User: My target is a cyclic nucleotide-binding domain-containing protein from Alcanivoracaceae. The site is mostly helical, bordered by strands and loops.

Target: MEQANNNDFGQQRRRQLLAGVPFFNEINRDDQNEFSRLEQTTRLWVAASGESVIRAGEVDSTLYFLLRGQLEVLSENPQGAPLYYVSPGEVFGSLSMLLGTPRSATIKVTDNAREAVLASLDFNDFNDDGSAYSLATRLAFFHMIVHHIRWTLEVKRMQAPTHELVQSMRKLPVFYGEKNSPQELAALKAQAQGLAELLCRWNEEGQASTGALQLT

Starting minibinder: MTREQKLLSIAKRYYLASMDKAPFHVGEVLDEMAAYGVESKSGYKDEPEFIDALMKFIMLKAREELDA

Backbone model:
């Protein structure tokens, strides 16, 4: 896929595309200077129909958002139906980003979409202690990641309520300290890591028994 | 799409909307849940009990939309 430039999308169009994603809307609503910083580091991409955006086995720290089009997550069986679809506004690619593990599935633009438009962020820009982003922006980033992975695990729990890992979901620590603090940020990072590890374990068991959901 | 895929697609939309609202308007989210007979005692901030209640509410609301 090719990176879009200012000739492909002017600033107004870029903002319209990003407005479909709750994370960008939250920052734009709360702090215009932080939103301008976020815009400057956000990369936009255009992918053609049928083009792979994420390839199984590759390693990178990139987090993606679908802005326009539709993606499908491929099963390991090339004759199988897609595991699920990614719609505009959705985040994806968080699991390998958090764990530093290879991408668990290939994700491509559906054949019935002419193209897809994506946004990408580098995890290290939010994770590193020297981050240029404010505490509030970093909290929002990790809060989004935690809720995305927790949603995925809650869907898996609904589909397999007797799964042995359900009790591990209930044992994740709860943060009781000062909100909007560096301590809260550290807690969210730990939650994101713990949830990602739990999802990875759940996905590995699903691969052994059925065509279980492969979330990245 | 299967009925389950449609249901989960609707439910995810309600989940994302609730998660966007909860940091600033948790009382609104709790009131919406209560209107569907769902109660949360812990409030917001990734509390396991709050997430359990939210998931019940979201699935009720998503089923209502799917069947409308």
């Amino acid at each position: 896929m090719e990176q879009a430039n200012n000739n492909d999308f002017g600033q107004q169009r870029r903002r319209q595309l990003l407005a479909g994603v709750p994370f960008f809307n939250e920052i734009n609503r709360d702090d215009q200077n932080e939103f301008s910083r976020l815009e400057q580091t956000t990369r936009l991409w255009v992918a053609a129909s049928g083009e792979s955006v994420i390839r199984a086995g590759e390693v990178d720290s990139t987090l993606y958002f679908l802005l326009r089009g539709q993606l499908e997550v491929l099963s390991e069986n090339p004759q199988g139906a897609p595991l699920y679809y990614v719609s505009p506004g959705e985040v994806f690619g968080s699991l390998s980003m958090l764990l530093g593990t290879p991408r668990s599935a290939t994700i491509k633009v559906t054949d019935n979409a002419r193209e897809a438009v994506l946004a990408s962020l580098d995890f290290n820009d939010f994770n590193d202690d020297g981050s240029a982003y404010s505490l509030a922006t970093r909290l929002a980033f990790f809060h989004m990641i935690v809720h995305h992975i927790r949603w995925t695990l809650e869907v898996k729990r609904m589909q397999a309520p007797t799964h042995e890992l359900v009790q591990s979901m209930r044992k994740l620590p709860v943060f009781y300290g000062e909100k909007n603090s560096p301590q809260e940020l550290a807690a969210l990072k730990a939650q994101a890591q713990g949830l990602a590890e739990l999802l990875c374990r759940w996905n590995e068991e699903g691969q052994a028994s059925t065509g279980a959901l492969q979330l990245t | 799409m299967t009925r389950e895929q449609k249901l989960l697609s609707i439910a995810k939309r309600y989940y994302l909307a609730s998660m966007d609202k909860a940091p600033f308007h948790v009382g609104e989210v709790l009131d919406e849940m209560a209107a569907y007979g769902v109660e949360s005692k812990s409030g917001y901030k990734d509390e396991p009990e709050f997430i359990d209640a939210l998931m019940k509410f979201i699935m009720l609301k998503a089923r209502e939309e799917l069947d409308a």

Advisor: Every structure and outcome here reflects a computed view of the interface, not a laboratory measurement.

User: Binder Ala11, in helix 1, touches target Trp151, and binder loop residue Glu47 touches target Val174. What do A11L and E47I do?

Advisor: They are predicted to diminish binding greatly. No reliable pose emerges, so contacts cannot explain why.

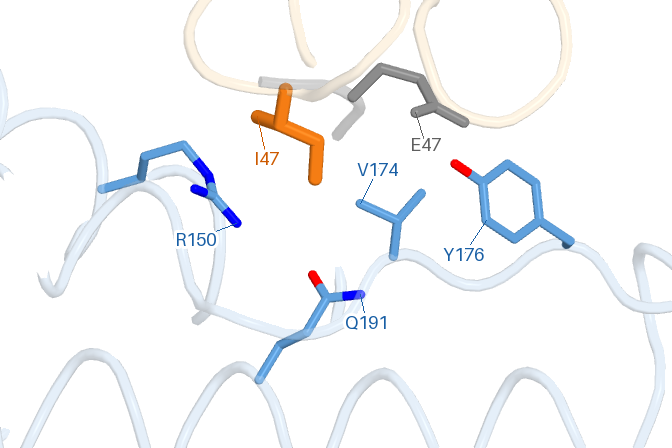
E47I (old side chain gray, new orange) beside target Val174 and Tyr176 (blue). The close-ups each come from a single predicted structure, whose polar contacts are dashed; only those that persist from model to model count as bonds in the text.

User: What about L8I and Y15I in helix 1, where Leu8 meets target Val155 and Tyr15 meets target Trp151?

Advisor: This mutant is computed to be unfavorable. Both contacts survive, but the binder shifts; isoleucine, branching near the backbone, may fit less comfortably.

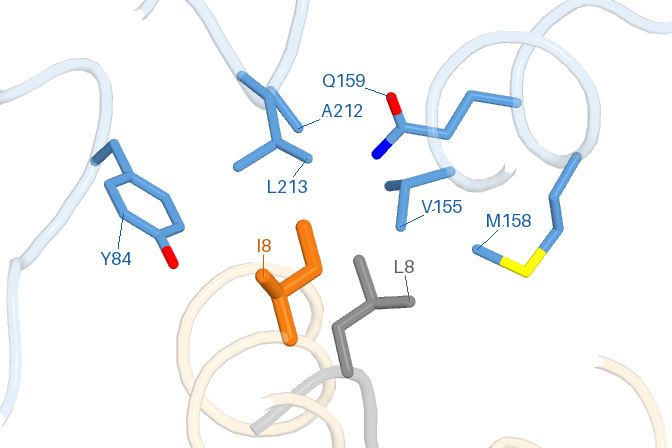
L8I near target Val155 and Met158.

User: And A11F alone, facing target Trp151?

Advisor: It is predicted to diminish binding sharply, leaving no dependable pose. Together with the leucine mutant, this suggests little room beside the tryptophan.

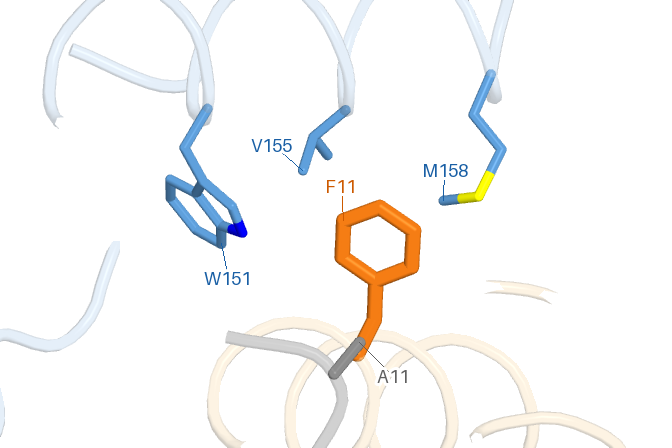
A11F beside target Trp151.

User: In helix 3, binder Ile51 rests against target Arg150 and Glu154. How does I51Y fare?

Advisor: It is computed to be neutral and is not kept. Tyrosine retains only the arginine contact, so the other may be dispensable.

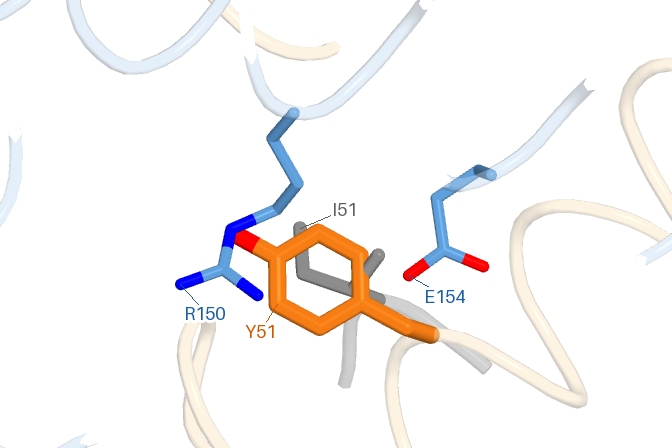
I51Y with target Arg150 and Glu154.

User: What about Y15Q with M55R? Both original residues touch target Trp151, and Met55, in helix 3, also meets target Glu154 and Met158.

Advisor: The pair is predicted to diminish binding. In a shifted pose, Gln15 hydrogen-bonds to target Tyr84 and Glu90, while Arg55 pairs with target Glu154 but approaches target Arg157. Repulsion and lost packing by binder residues 8, 11 and 12 may outweigh the gains.

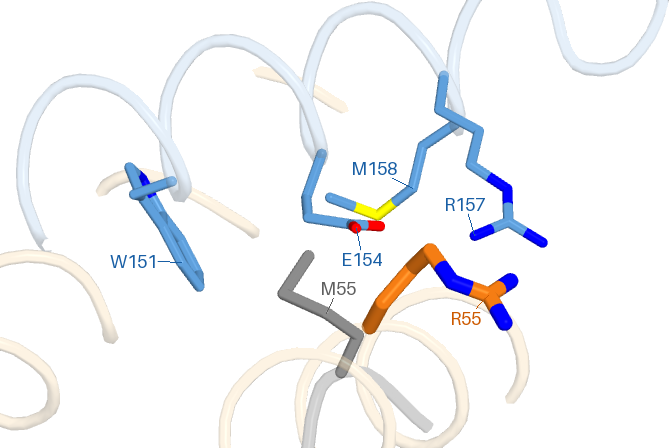
M55R among target Glu154, Arg157 and Met158.

User: Binder Asp20, in helix 1, sits near the similarly charged target Glu26, while binder loop residue Tyr44 has no steady partner. What of D20F with Y44N?

Advisor: These are predicted to boost binding greatly, giving the best design so far. The pose shifts, Phe20 meets target Met144, and binder Asn44 and Asp46 hydrogen-bond to the backbone of target Phe175. Asp46 also bonds to target Gln191. Loop anchoring or reduced repulsion could contribute, but neither mutation is isolated.

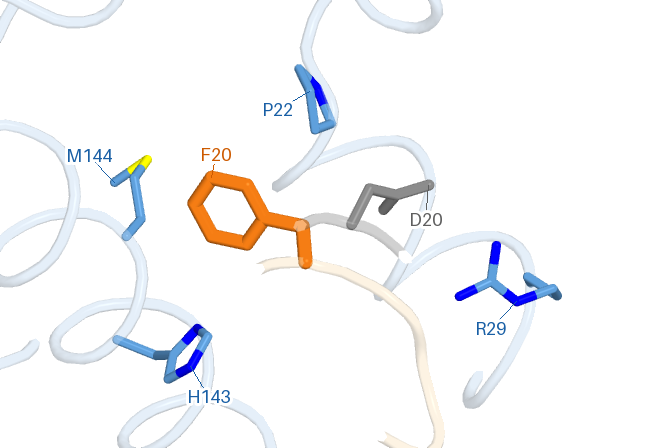
D20F near target His143 and Met144.

User: On that design, what does P23R do? Pro23, in helix 1, has no lasting target contact.

Advisor: It is computed to be favorable and carries forward. Arg23 forms a salt bridge with target Glu26, leans on target His143, and hydrogen-bonds through its backbone to target Lys179. A long, positive side chain probably suits this acidic spot.

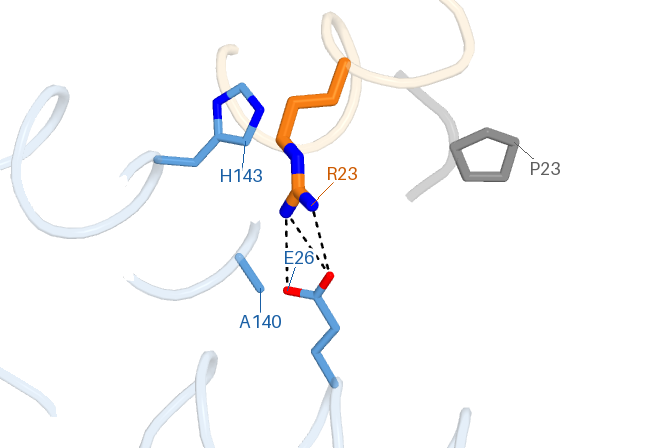
P23R near target Glu26 and His143, with the old binder overlaid on the new pose.

User: Binder Tyr15 now touches target His147 and Trp151, and binder Ile58, in helix 3, touches that tryptophan too. What about Y15F with I58V?

Advisor: The combination is computed to be strongly unfavorable. Phe15 keeps both contacts, but Val58 only grazes the tryptophan. Binder Arg23 also loses its salt bridge, which may contribute.

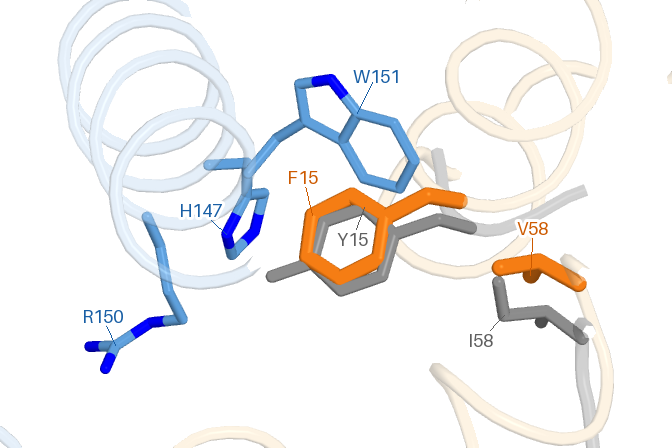
Y15F and I58V around target His147 and Trp151.

User: And F24Y with M55I? Binder Phe24, in helix 1, brushes target Glu26; Met55 lies against target Trp151 and Glu154.

Advisor: Predicted binding is essentially unchanged, and neither is kept. Tyr24 skims target Asn180, while Ile55 preserves both contacts, suggesting that another hydrophobic residue can serve there.

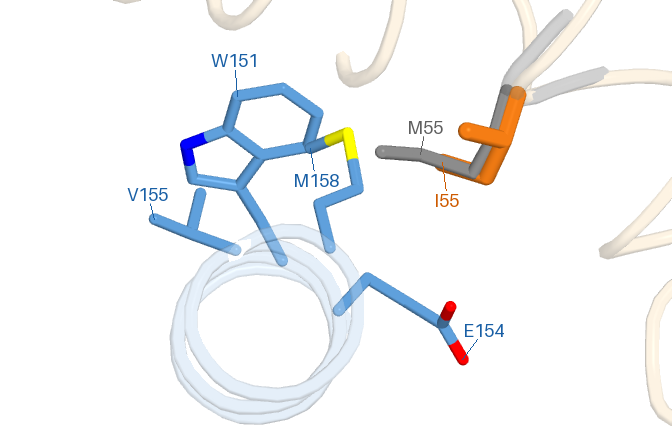
M55I beside target Trp151 and Glu154.

User: Suppose Y15F, against target His147 and Trp151, accompanies F20Y, where Phe20 now touches target Glu26.

Advisor: That is predicted to diminish binding greatly. Phe15 meets target Arg150 and Trp151, and Tyr20 meets target Pro22 and Met144. Binder Arg23 again loses its salt bridge, a possible shared cause.

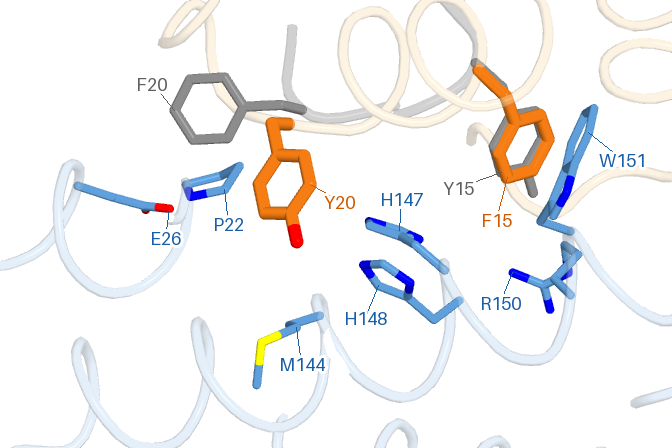
Y15F and F20Y with target Pro22, Met144 and Trp151.

User: What about F20D, by target Glu26, with I58V, against target Trp151?

Advisor: Together they are predicted to boost binding, making this the best design so far. The restored Asp20 faces a like charge and Val58 scarcely reaches the tryptophan. However, binder Arg23 gains target Ala140 and His147, and binder Lys45 hydrogen-bonds to target His143, which may more than compensate.

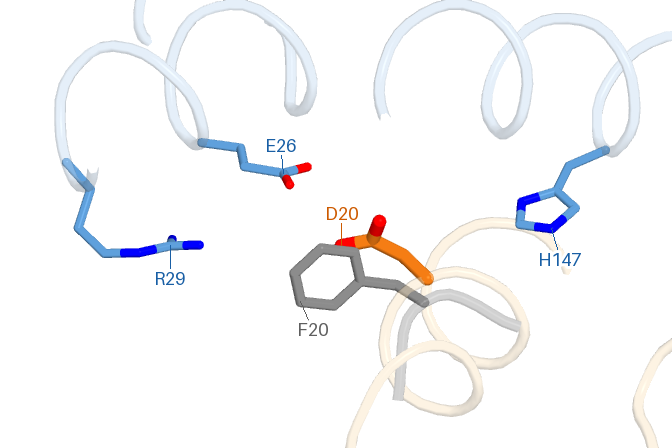
F20D near target Glu26 and Arg29.

User: From there, how do S9K and Y15E fare? Ser9, in helix 1, grazes target Ser87, and Tyr15 rests on target Trp151.

Advisor: They are computed to be highly unfavorable. Lys9 makes little contact, and Glu15 hydrogen-bonds to target His147. The pose shifts, breaking the salt bridge from binder Lys12 to target Glu90. Placing a charge against the tryptophan may be costly.

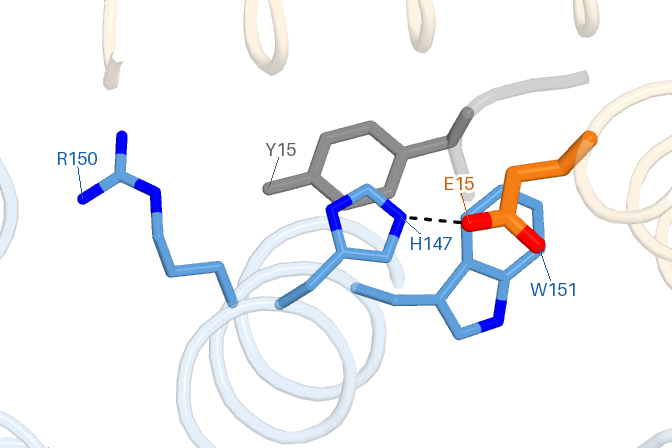
Y15E beside target His147 and Trp151.

User: And M1I with S9H? The binder's terminal Met1 touches target Tyr85, while Ser9 hardly reaches target Ser87.

Advisor: The computed effect is neutral, so neither stays. Ile1 keeps the tyrosine contact, and His9 only brushes target Ser87 and Glu90, suggesting a peripheral position.

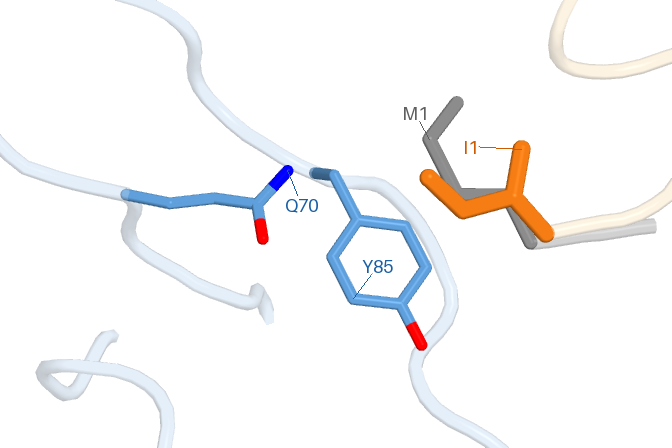
M1I beside target Tyr85.

User: What about M1R, also at target Tyr85, with N44W, where Asn44 bonds to target Phe175?

Advisor: Predicted binding holds level, and neither is adopted. Arg1 keeps its partner. The loop loses hydrogen bonds, perhaps offset by Trp44 meeting target Tyr176 and binder Asp46 pairing with target Arg150.

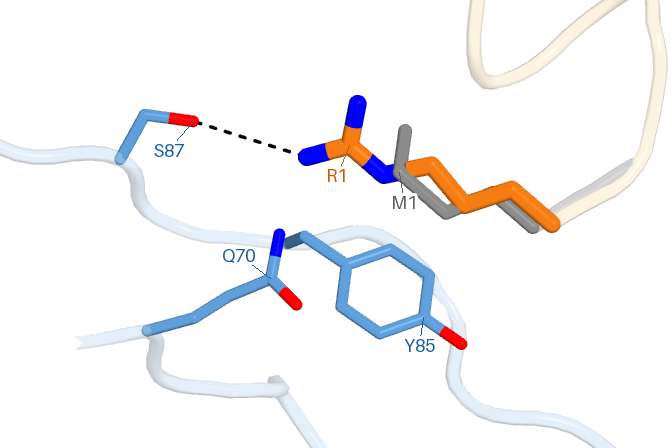
M1R near target Tyr85 and Ser87.

User: Binder Leu8 touches target Trp151 and Val155, and Tyr15 shares that tryptophan. What happens with L8F and Y15I?

Advisor: This mutant is predicted to diminish binding. Phe8 additionally reaches target Met158 and Gln159, and Ile15 retains the tryptophan. Both mutants containing Ile15 fall behind, hinting that a ring fits better, though neither isolates it.

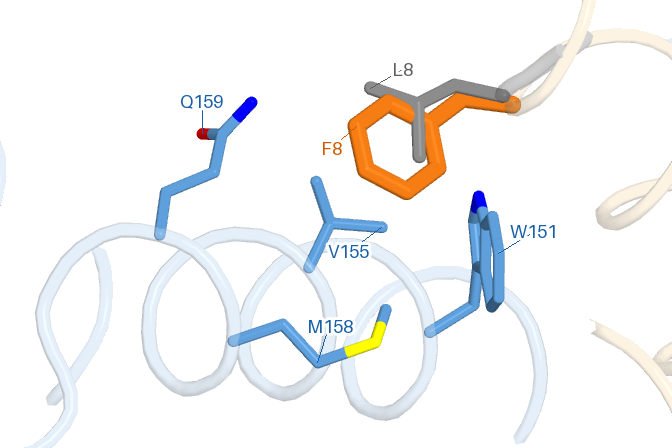
L8F among target Trp151, Val155 and Met158.

User: And Y15F, at target Trp151, with E47S? Glu47 touches target Val174 and hydrogen-bonds to target Tyr176.

Advisor: The pair is computed to be neutral and is not retained. Phe15 holds the tryptophan, while Ser47 merely skims the valine. The hydroxyl of binder Tyr15 thus seems dispensable in this setting.

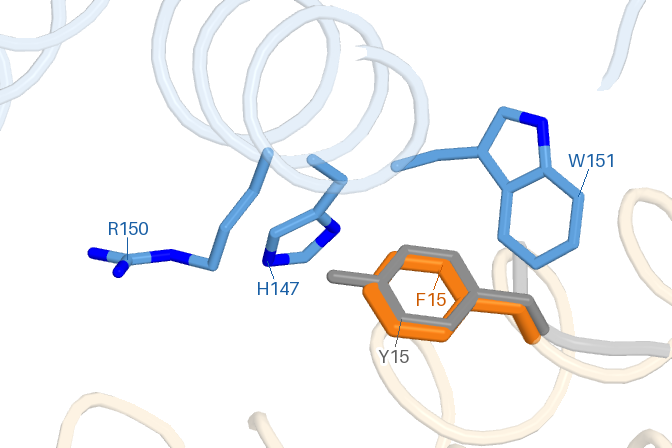
Y15F beside target Trp151.

User: What about D20E, near target Glu26, with N44M, replacing the asparagine bonded to target Phe175?

Advisor: They are computed to be unfavorable. Glu20 still faces a like charge, Met44 finds no stable partner, and binder Lys45 loses hydrogen bonds to target His143 and His147. A loosened loop may be responsible.

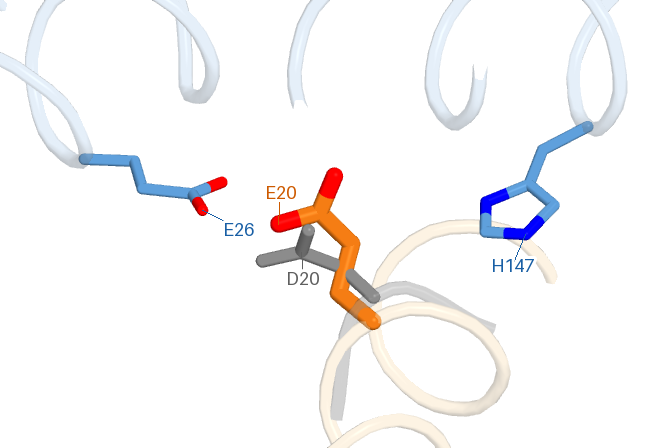
D20E near target Glu26 and His147.

User: In helix 1, binder Lys12 forms a salt bridge with target Glu90 and, like Tyr15, touches target Trp151. What do K12N and Y15R do?

Advisor: They are predicted to diminish binding severely. Asn12 hydrogen-bonds to target Tyr84, Glu90 and Trp151, and Arg15 to target His147. But the pose shifts, and binder Leu8 and Ala11 leave the tryptophan. The new bonds apparently cannot replace the salt bridge and packing.

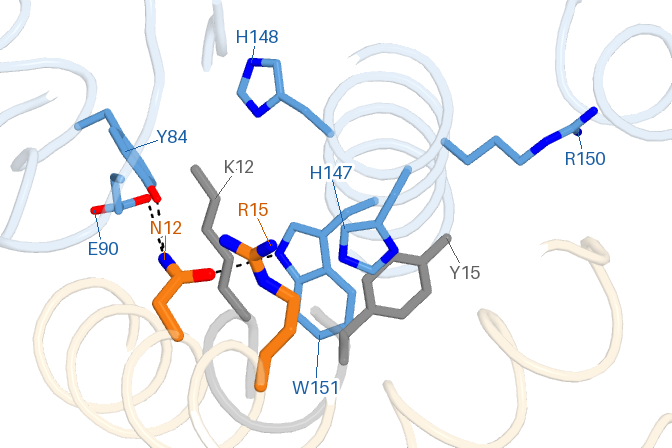
K12N and Y15R with target Glu90, His147 and Trp151.

User: Which design is best overall?

Advisor: The one carrying P23R, Y44N and I58V, which together are predicted to boost binding greatly over the start, with a confidently modelled interface.

Final design: MTREQKLLSIAKRYYLASMDKARFHVGEVLDEMAAYGVESKSGNKDEPEFIDALMKFVMLKAREELDA

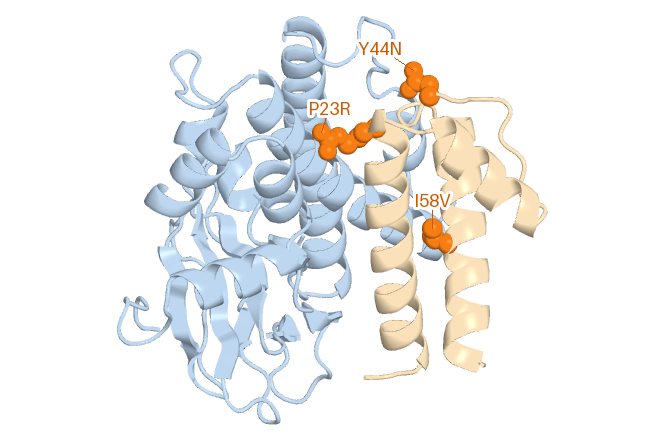
The final complex, target pale blue and binder pale orange, with changed side chains as orange spheres.

User: What does this target want from a binder?

Advisor: The predictions favor close packing around target Trp151: leucine at binder position 8, a small alanine at 11, an aromatic ring at 15 and a hydrophobic residue at 55. Around that core, they favor binder Lys12 and Arg23 pairing with target Glu90 and Glu26, and a loop whose Asn44 and Asp46 hydrogen-bond to the backbone of target Phe175.

Binder positions 1, 24 and 51 appear more tolerant. The predictions argue against bulk at 11 and, though only from paired mutations, against charge at 15 or changes that dislodge either salt bridge.